Target: DUF1433 domain-containing protein from *Carnobacterium* (the sequence may be one domain of it)

Target sequence: MNENKKKDLLTSESPRIEKYLKYNYENIKSVTFTKVVVTPMGVPHIQGYVNNNEDMSFNAGIYEKHFETALDSTGSEPLTRTDYSFENGFKSVSEIETEETAQSK

Starting binder, a 75-residue minibinder and the first template: NPPMSPEKVRESLLRDIDFLYMKLERALENGGGGEAERRAIRAAGRALAELIRNNPDVAAPVVRDALPKFRELLQ

In silico complex, binder last:
């Protein structure tokens, strides 16, 4: 993947990753994206951290057309799940968007 | 628990395979001199990912049955 494609990916996927973090994790005030890496299988991963704290890092893999749920907490200070996501599992970006649309009616 | 959507099932499977191929490439790297083998692993991994994306209902059961065996071999 060339640098232009990585920049396009960041532009399109960063709002989705931020939405996912804010819905599924507690106390997410800001999100910083640091780099895009591509695995042997050809999967792009977007890496970054939250709340200006490099120890609260994450890795978001894009296995579908867009980022949906494949985010790992990777830092020494793990991200804290909301009670809902702990009890019910993570909500995908597509599910979040569907709920937002239903609630705005 | 409600059944996972087909999309979540596919994502979960692709994620598991992605990590498997990362471990395999790392193991070959540690064994030295594996450029042709690394290229083959990448090609096979990309082909498998494409198969799963295009045929999730057919591919998913077969890959799920095989995954534990591959993980065991890599340990």
């Amino acid at each position: 993947m060339n640098e232009n494609k990585k920049k396009d990916l960041l532009t399109s996927e960063s709002p989705r990753i931020e939405k996912y973090l804010k819905y599924n994790y507690e106390n997410i005030k800001s999100v910083t994206f640091t780099k895009v890496v591509v695995t042997p299988m050809g999967v792009p991963h977007i890496q970054g951290y939250v709340n200006n704290n490099e120890d609260m890092s994450f890795n978001a893999g894009i296995y579908e057309k867009h980022f949906e749920t494949a985010l790992d907490s990777t830092g020494s200070e793990p991200l804290t799940r909301t009670d809902y996501s702990f009890e019910n599992g993570f909500k995908s970006v597509s599910e979040i968007e569907t709920e937002e649309t239903a609630q705005s009616k | 628990n409600p059944p996972m959507s087909p999309e979540k099932v596919r994502e979960s499977l692709l994620r598991d395979i992605d990590f498997l191929y990362m471990k395999l490439e790392r193991a070959l790297e540690n064994g030295g001199g594996g450029e042709a083998e690394r290229r083959a692993i990448r090609a096979a991994g990309r082909a498998l990912a494409e198969l799963i994306r295009n045929n999730p209902d057919v591919a998913a059961p077969v890959v799920r049955d095989a995954l534990p065996k591959f993980r065991e071999l890599l340990q």

All structures and binding effects below were computed, not measured, and experiments could disagree with them.

## Asp18Asn with Met22His

In silico, changing Asp18 to Asn and Met22 to His together should lower affinity for the target by a large margin, so the template was kept. Both residues sat on the binder's helix 1. Asp18 hydrogen-bonded to the target's Thr39, His45 and Tyr63 and also lay against Met41 and Val43, while Met22 covered Thr39 and Pro40. The model found no reliable placement for the mutant, so its new contacts could not be read. Asn is close to Asp in size but uncharged, so loss of the negative charge may have contributed; the pairing leaves the share of each change open.

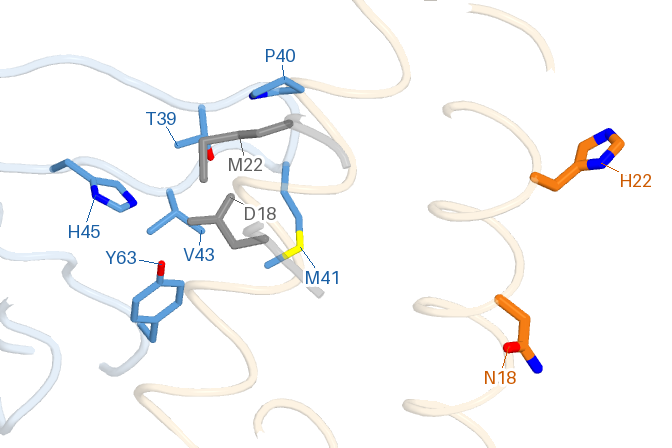
Asp18Asn and Met22His, with the mutant laid onto the template's pose: old side chains gray, new ones orange, and target residues Thr39, Pro40, Met41, Val43, His45 and Tyr63 blue. These views use one predicted model apiece and draw its polar contacts as dashes; the discussion ignores those that don't recur across predictions.

## Asp18Trp

Entry: Asp18Trp, mutant against the target: a large predicted regression from the template, which stayed as it was. This change stood alone, so the predicted loss belonged to position 18 itself. Asp18 had combined hydrogen bonds to the target's Thr39, His45 and Tyr63 with close packing in the middle of helix 1's contact surface. Trp is far bulkier and carries no charge, and it probably could not replace a small acid there. Again, no dependable pose emerged to show where the ring would go.

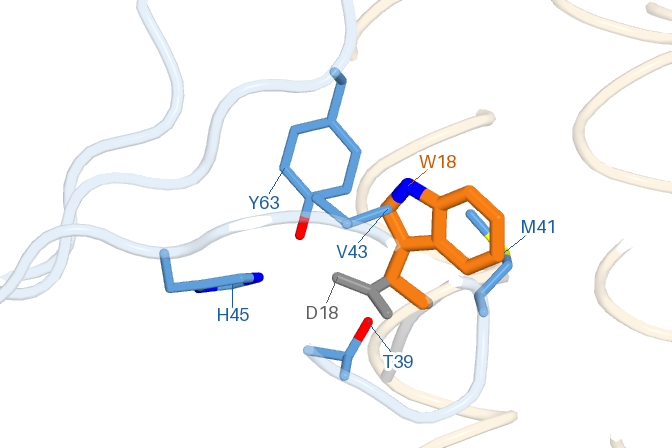
Asp18Trp, with the mutant laid onto the template's pose, near target residues Thr39, Met41, Val43, His45 and Tyr63.

## Glu11Asp

The effect of Glu11Asp on binding, judged against the template, was a predicted reduction, and the change was not carried forward. On helix 1, Glu11 packed against the target's Tyr63, Thr69 and Ala70. Its side chain also hydrogen-bonded to Thr69 and to the backbone of Thr69 and Ala70. Asp keeps the negative charge but is one carbon shorter, so the likeliest reason is reduced reach. The mutant's placement was too uncertain to confirm which contacts were lost.

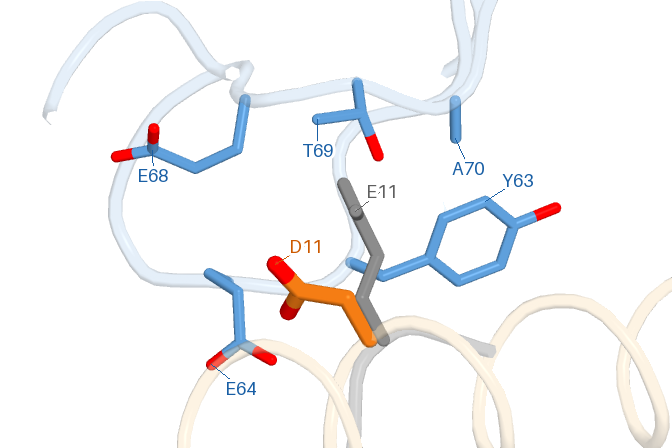
Glu11Asp, with the mutant laid onto the template's pose, near target residues Tyr63, Glu64, Glu68, Thr69 and Ala70.

## Asp18Tyr with Arg46Trp

In silico, Asp18Tyr and Arg46Trp together should lower affinity for the target strongly; the template stood. Asp18 had the hydrogen bonds to Thr39, His45 and Tyr63 already described. Arg46, on helix 2, lay against the target's Met41 and Gly42. Neither new aromatic side chain could be placed with confidence. Tyr has a hydroxyl group but is larger than Asp and uncharged, which may have made it a poor substitute. How much Arg46Trp added cannot be separated.

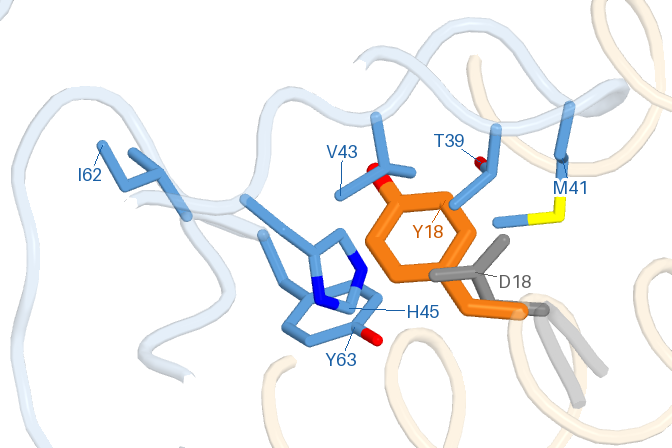
Asp18Tyr, with the mutant laid onto the template's pose, near target residues Thr39, Met41, Val43, His45, Ile62 and Tyr63.

## Arg10Tyr with Arg42Tyr

Entry: Arg10Tyr plus Arg42Tyr, mutant against the target: a predicted regression from the template, which was retained. Arg10, on helix 1, had formed a salt bridge with the target's Glu64, and Arg42, on helix 2, had rested on Pro40. Neither Tyr made a steady contact. The binder shifted, bringing its Phe19 against the target's His45, Asn59 and Tyr63, while Ile17 and Ala49 both lost Met41. Tyr cannot replace Arg's positive charge opposite Glu64, a plausible part of the loss, though the two changes were not tested apart.

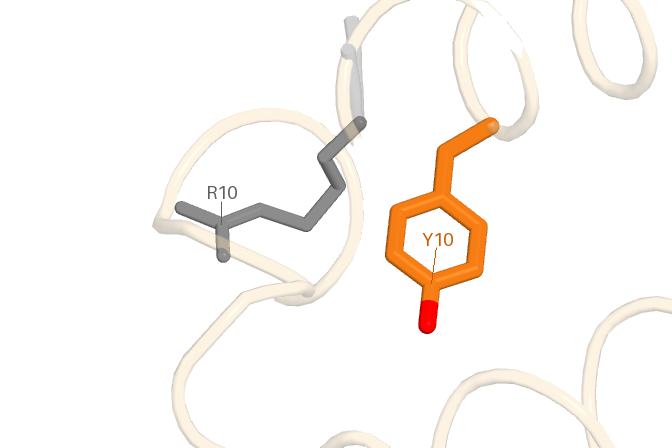
Arg10Tyr, with the old binder laid onto the mutant's pose; no target residue lies close enough to be drawn.

## Met22Asp with Ala27Arg

The effect of Met22Asp and Ala27Arg on binding, judged against the template, was a predicted improvement. Both changes were carried forward in a new template. Met22 had packed on the target's Thr39 and Pro40; Asp22 kept only Pro40. Residue 27, further along helix 1, had no steady target contact before or after. The contacts therefore do not explain the gain, and it cannot be assigned to either change.

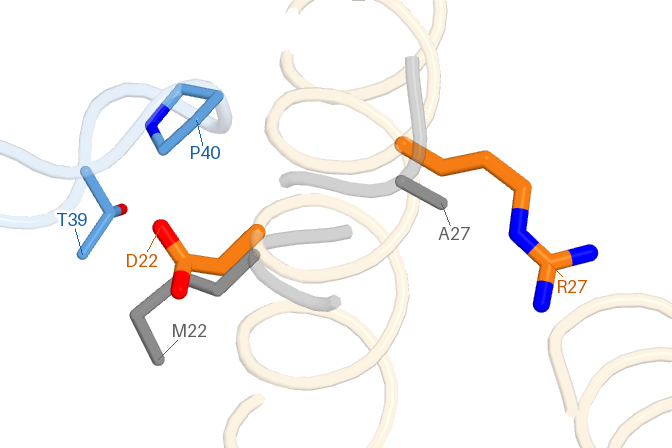
Met22Asp and Ala27Arg, near target residues Thr39 and Pro40.

## Glu7Asp with Arg42His

In silico, Glu7Asp and Arg42His together should lower affinity for the target, so neither was kept. Glu7, near the start of helix 1, had only a marginal contact with the target's Glu64, and Asp7 had the same. On helix 2, His42 still packed on Pro40 as Arg42 had. With both contacts seemingly preserved, the modelled interface gives no clear reason for the decline.

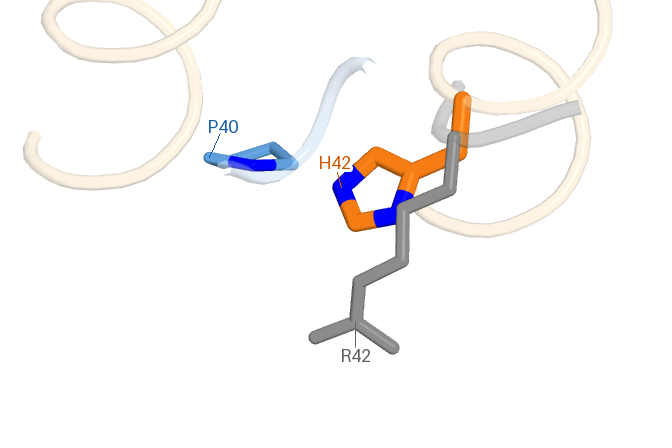
Arg42His, near target residue Pro40.

## Glu7Leu with Arg15Met

Entry: Glu7Leu plus Arg15Met, mutant against the target: a predicted regression from the template, which did not change. Leu7 gained packing against the target's Glu64 and Glu68. Met15 stayed against Tyr63 and Ala70 but lost the salt bridge that Arg15 had made with Asp72. Met has no charge to pair with that acid, which may account for some of the loss. Leu7's new contacts did not prevent the decline, though its own effect remains unknown.

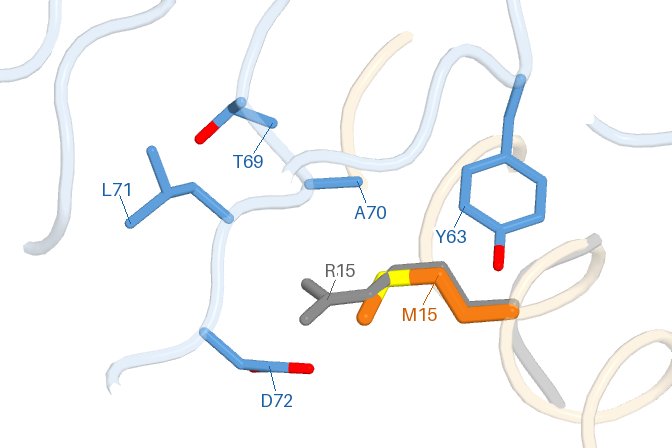
Arg15Met, near target residues Tyr63, Thr69, Ala70, Leu71 and Asp72.

## Asp22Ala with Arg42Glu

The effect of Asp22Ala and Arg42Glu on binding, judged against the template, was a large predicted reduction, and the template was left alone. Asp22 on helix 1 and Arg42 on helix 2 had both touched the target's Pro40. The mutant had no trustworthy pose, so neither replacement's contacts could be described. Ala is smaller and uncharged, while Glu reverses the charge at position 42. Either could have mattered, and the result does not say which.

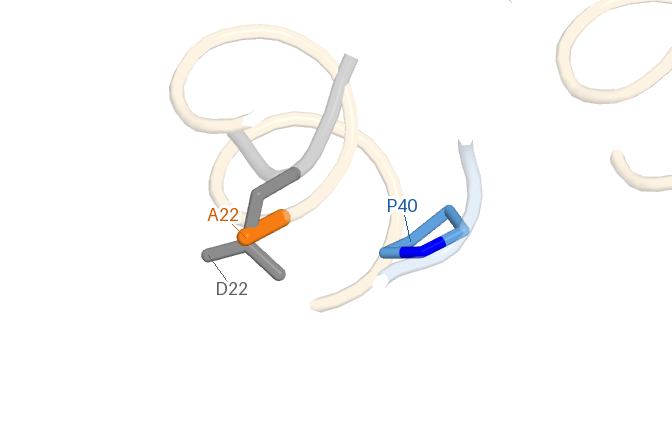
Asp22Ala, with the mutant laid onto the template's pose, near target residue Pro40.

## Asn55His

In silico, Asn55His should not alter affinity for the target appreciably, and it was not adopted. Position 55 lies in the loop after helix 2, and neither Asn nor His reached the target steadily. Arg10's packing against the target's Glu64 disappeared from the model, with no notable predicted cost. The simplest inference is that position 55 lies outside the working interface.

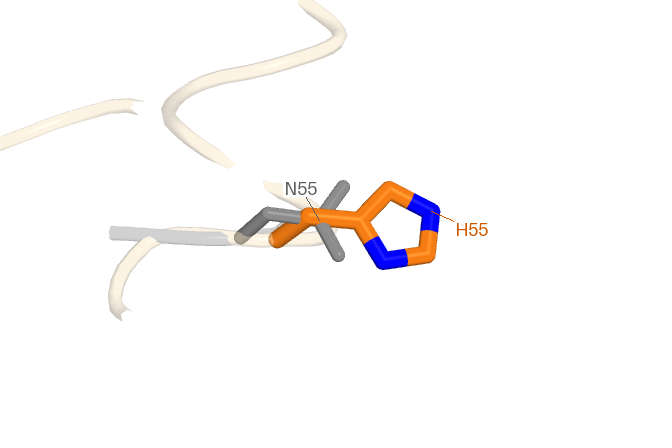
Asn55His; no target residue lies close enough to be drawn.

## Glu11Tyr

Entry: Glu11Tyr, mutant against the target: a large predicted regression from the template, which remained in place. Tyr11 still packed on the target's Tyr63, Thr69 and Ala70 and hydrogen-bonded to the backbone of Ala70. It lost Glu11's hydrogen bonds to Thr69, both side chain and backbone. Elsewhere, the binder's Lys8 and Arg53 lost hydrogen bonds to the backbone of Phe90 and Tyr63, and Arg10 lost its packing on Glu64. Tyr kept the packing but not the acid's charge or its full set of polar contacts, a likely reason for the loss.

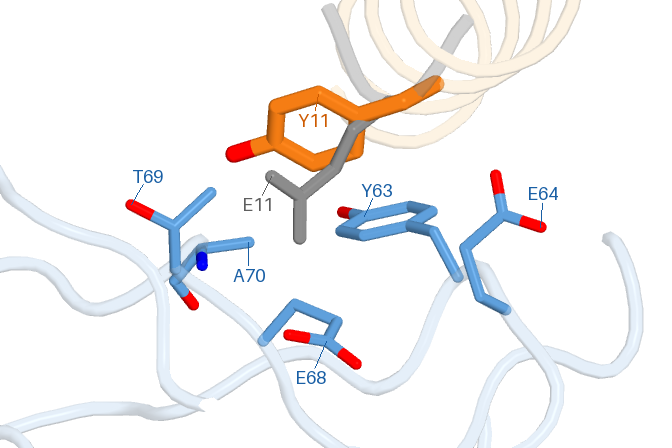
Glu11Tyr, near target residues Tyr63, Glu64, Glu68, Thr69 and Ala70.

## Glu25Arg with Gly45Glu

The effect of Glu25Arg and Gly45Glu on binding, judged against the template, was a large predicted reduction, so neither went forward. Glu25, on helix 1, had packed on the target's Pro40, and Gly45, on helix 2, had made slight contact with Met41. Both contacts vanished as the binder took up a different pose. Glu45 is much larger than Gly and charged, so crowding near Met41 is possible, but the charge reversal at position 25 could equally have contributed.

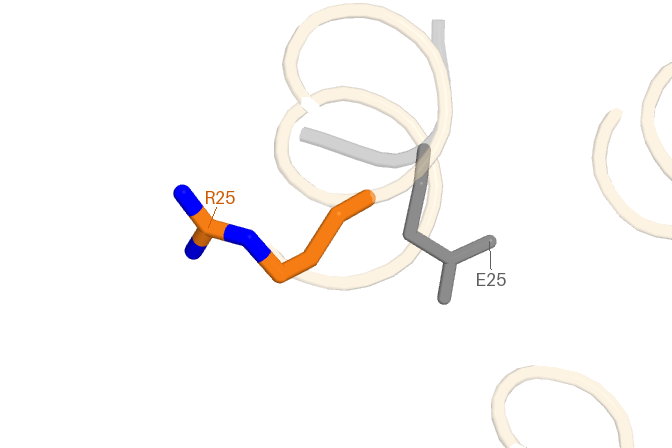
Glu25Arg, with the old binder laid onto the mutant's pose; no target residue lies close enough to be drawn.

## Asp16Leu

In silico, Asp16Leu should raise affinity for the target, and it became part of a new template. Residue 16, on helix 1, had no steady target contact either before or after. The modelled interface even lost some contacts: Arg10 with Glu64, Glu11 with the backbone of Ala70, and Ala49 with Met41. As the only change, Asp16Leu owns the predicted gain, but the contacts do not explain it. An indirect effect through the binder itself is possible.

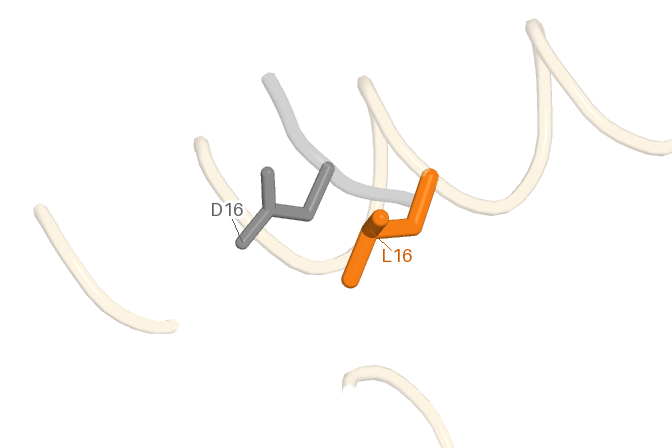
Asp16Leu; no target residue lies close enough to be drawn.

## Leu14Lys with Arg15Met

Entry: Leu14Lys plus Arg15Met, mutant against the target: a predicted regression from the template, which was kept. Leu14, on helix 1, had packed on the target's Met41, Val43 and Tyr63; Lys14 lost Val43. Met15 stayed on Tyr63 but again gave up the salt bridge with Asp72. The pose shifted, and Lys8 and Glu11 gained contacts with Glu64. A charged Lys probably suits this greasy patch less well than Leu, although the loss at position 15 is mixed in.

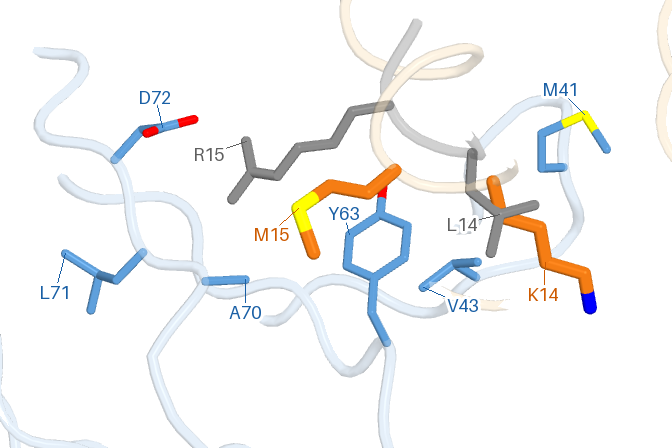
Leu14Lys and Arg15Met, near target residues Met41, Val43, Tyr63, Ala70, Leu71 and Asp72.

## Asp18Met with Tyr21Leu

The effect of Asp18Met and Tyr21Leu on binding, judged against the template, was a large predicted reduction, and the template held. In this template, Asp18 hydrogen-bonded to the target's Thr39 and to the backbone of Met41, while Tyr21 packed on Pro40. The mutant could not be placed reliably. Met can pack, but it lacks the acid's charge and hydrogen-bonding ability, a reasonable explanation for at least part of the loss. Tyr21Leu's share is unresolved.

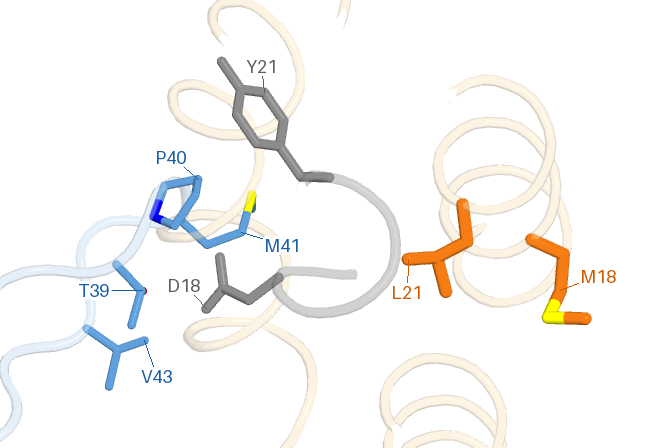
Asp18Met and Tyr21Leu, with the mutant laid onto the template's pose, near target residues Thr39, Pro40, Met41 and Val43.

## Ile17Phe with Arg26Ser

In silico, Ile17Phe and Arg26Ser together should raise affinity for the target; both entered a new template. Phe17 packed on the target's Met41, as Ile17 had. Residue 26 made no steady target contact in either form. On helix 3, the binder's Lys69 gained a hydrogen bond to the backbone of Met41, and Phe70 gained packing on Met41. The larger, aromatic Phe may have strengthened this hydrophobic contact, but the paired change prevents firm credit.

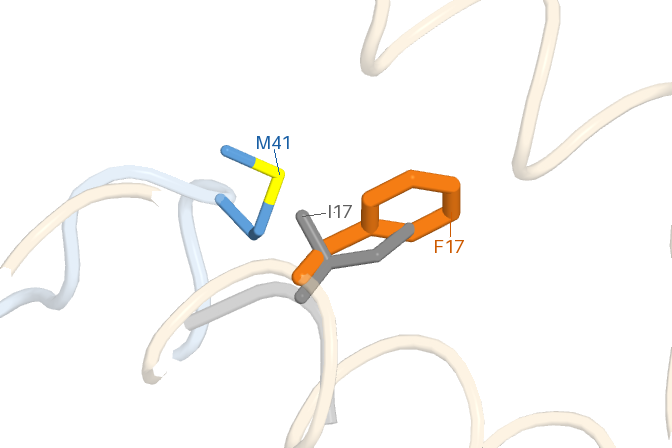
Ile17Phe, near target residue Met41.

## Arg15Glu with Lys69Met

Entry: Arg15Glu plus Lys69Met, mutant against the target: a predicted regression from the template, which was unchanged. Glu15 still touched the target's Tyr63 but lost the salt bridge with Asp72. Met69 kept its packing on Met41 but not Lys69's hydrogen bonds to the backbone of Pro40 and Met41. Phe70 also lost Met41, while Arg10 gained a salt bridge with Glu64. Placing a negative Glu near Asp72 was probably unfavorable, though Lys69Met may have cost binding too.

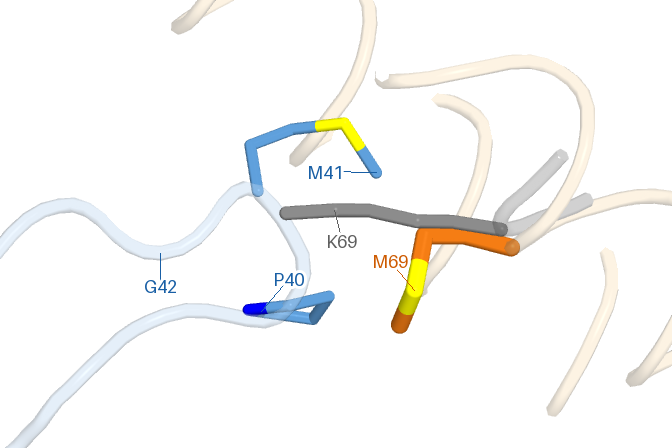
Lys69Met, near target residues Pro40, Met41 and Gly42.

## Arg15Asn with Phe17Tyr

The effect of Arg15Asn and Phe17Tyr on binding, judged against the template, was a large predicted reduction, so both were dropped. Asn15 gained many hydrogen bonds, including side-chain bonds to the target's His45, Asn59 and Asp72, but lost Arg15's salt bridge with Asp72. Tyr17 lost Phe17's contact with Met41. The pose shifted, and Arg10 lost its hydrogen bond to the backbone of Tyr63. Tyr's added hydroxyl may suit the Met41 contact poorly, but the changes were not separated. The extra hydrogen bonds evidently did not compensate in the prediction.

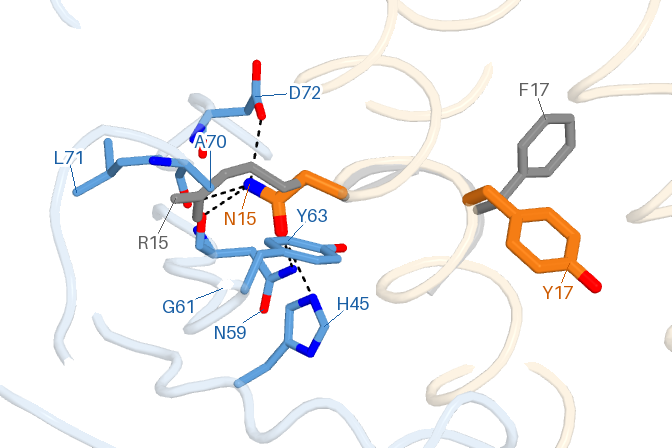
Arg15Asn and Phe17Tyr, with the old binder laid onto the mutant's pose, near target residues His45, Asn59, Gly61, Tyr63, Ala70, Leu71 and Asp72.

## Arg10Ala

In silico, Arg10Ala should lower affinity for the target by a large margin, and the template stayed. Arg10's side chain had hydrogen-bonded to the backbone of the target's Tyr63; Ala10 made no steady contact. The binder's Lys8 also lost its hydrogen bond to Thr69. Ala is too short and nonpolar to replace Arg's polar contact, which probably explains much of the decline. Because this was a single change, the predicted loss traces to position 10.

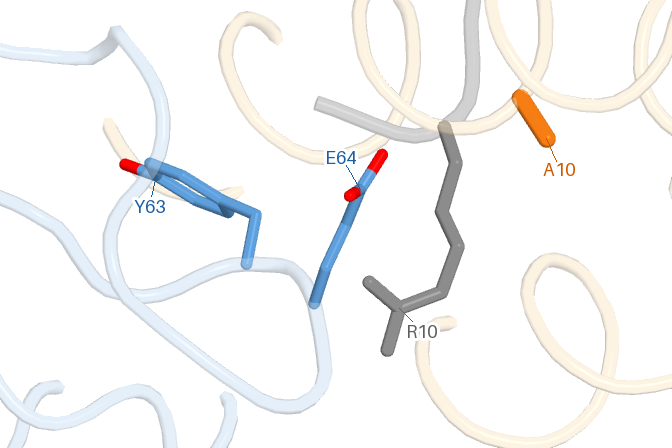
Arg10Ala, near target residues Tyr63 and Glu64.

## Final design

The last template was the best design overall, with a large predicted improvement over the starting binder. It carried Asp16Leu, Ile17Phe, Met22Asp, Arg26Ser and Ala27Arg.

Final binder sequence: NPPMSPEKVRESLLRLFDFLYDKLESRLENGGGGEAERRAIRAAGRALAELIRNNPDVAAPVVRDALPKFRELLQ

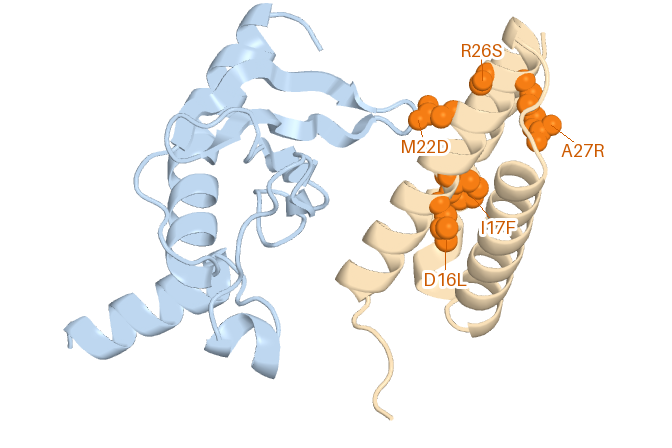
The whole final complex, with the target pale blue, the binder pale orange, and side chains that differ from the starting design shown as orange spheres.

## What this target wants from a binder

The predictions favor a binder whose helix 1 carries most of the interface, with helix 3 adding support at Met41. Position 18 wants Asp: Asn, Trp, Tyr and Met all came with large predicted losses, and Trp did so alone. Position 11 wants the full length and acidity of Glu, since both Asp and Tyr were worse as single changes. Position 10 wants Arg; Ala alone was much worse, and Tyr fared badly in a pair.

Arg also looks preferable at position 15, where it pairs with the target's Asp72. Met, Glu and Asn all accompanied losses, but always beside another change. Around Met41, the predictions favor hydrophobic side chains at positions 14 and 17, with Leu and Phe the present choices, and Lys at 69, again with the doubt that paired changes bring. Asp at 22 appeared in an improved pair, but its own value is unproven.

Leu at 16 helped without touching the target, a reminder that a useful change need not lie at the interface. The predictions advise against removing the acids at 11 and 18 or the positive charge at 10, and against judging a design by its number of hydrogen bonds alone.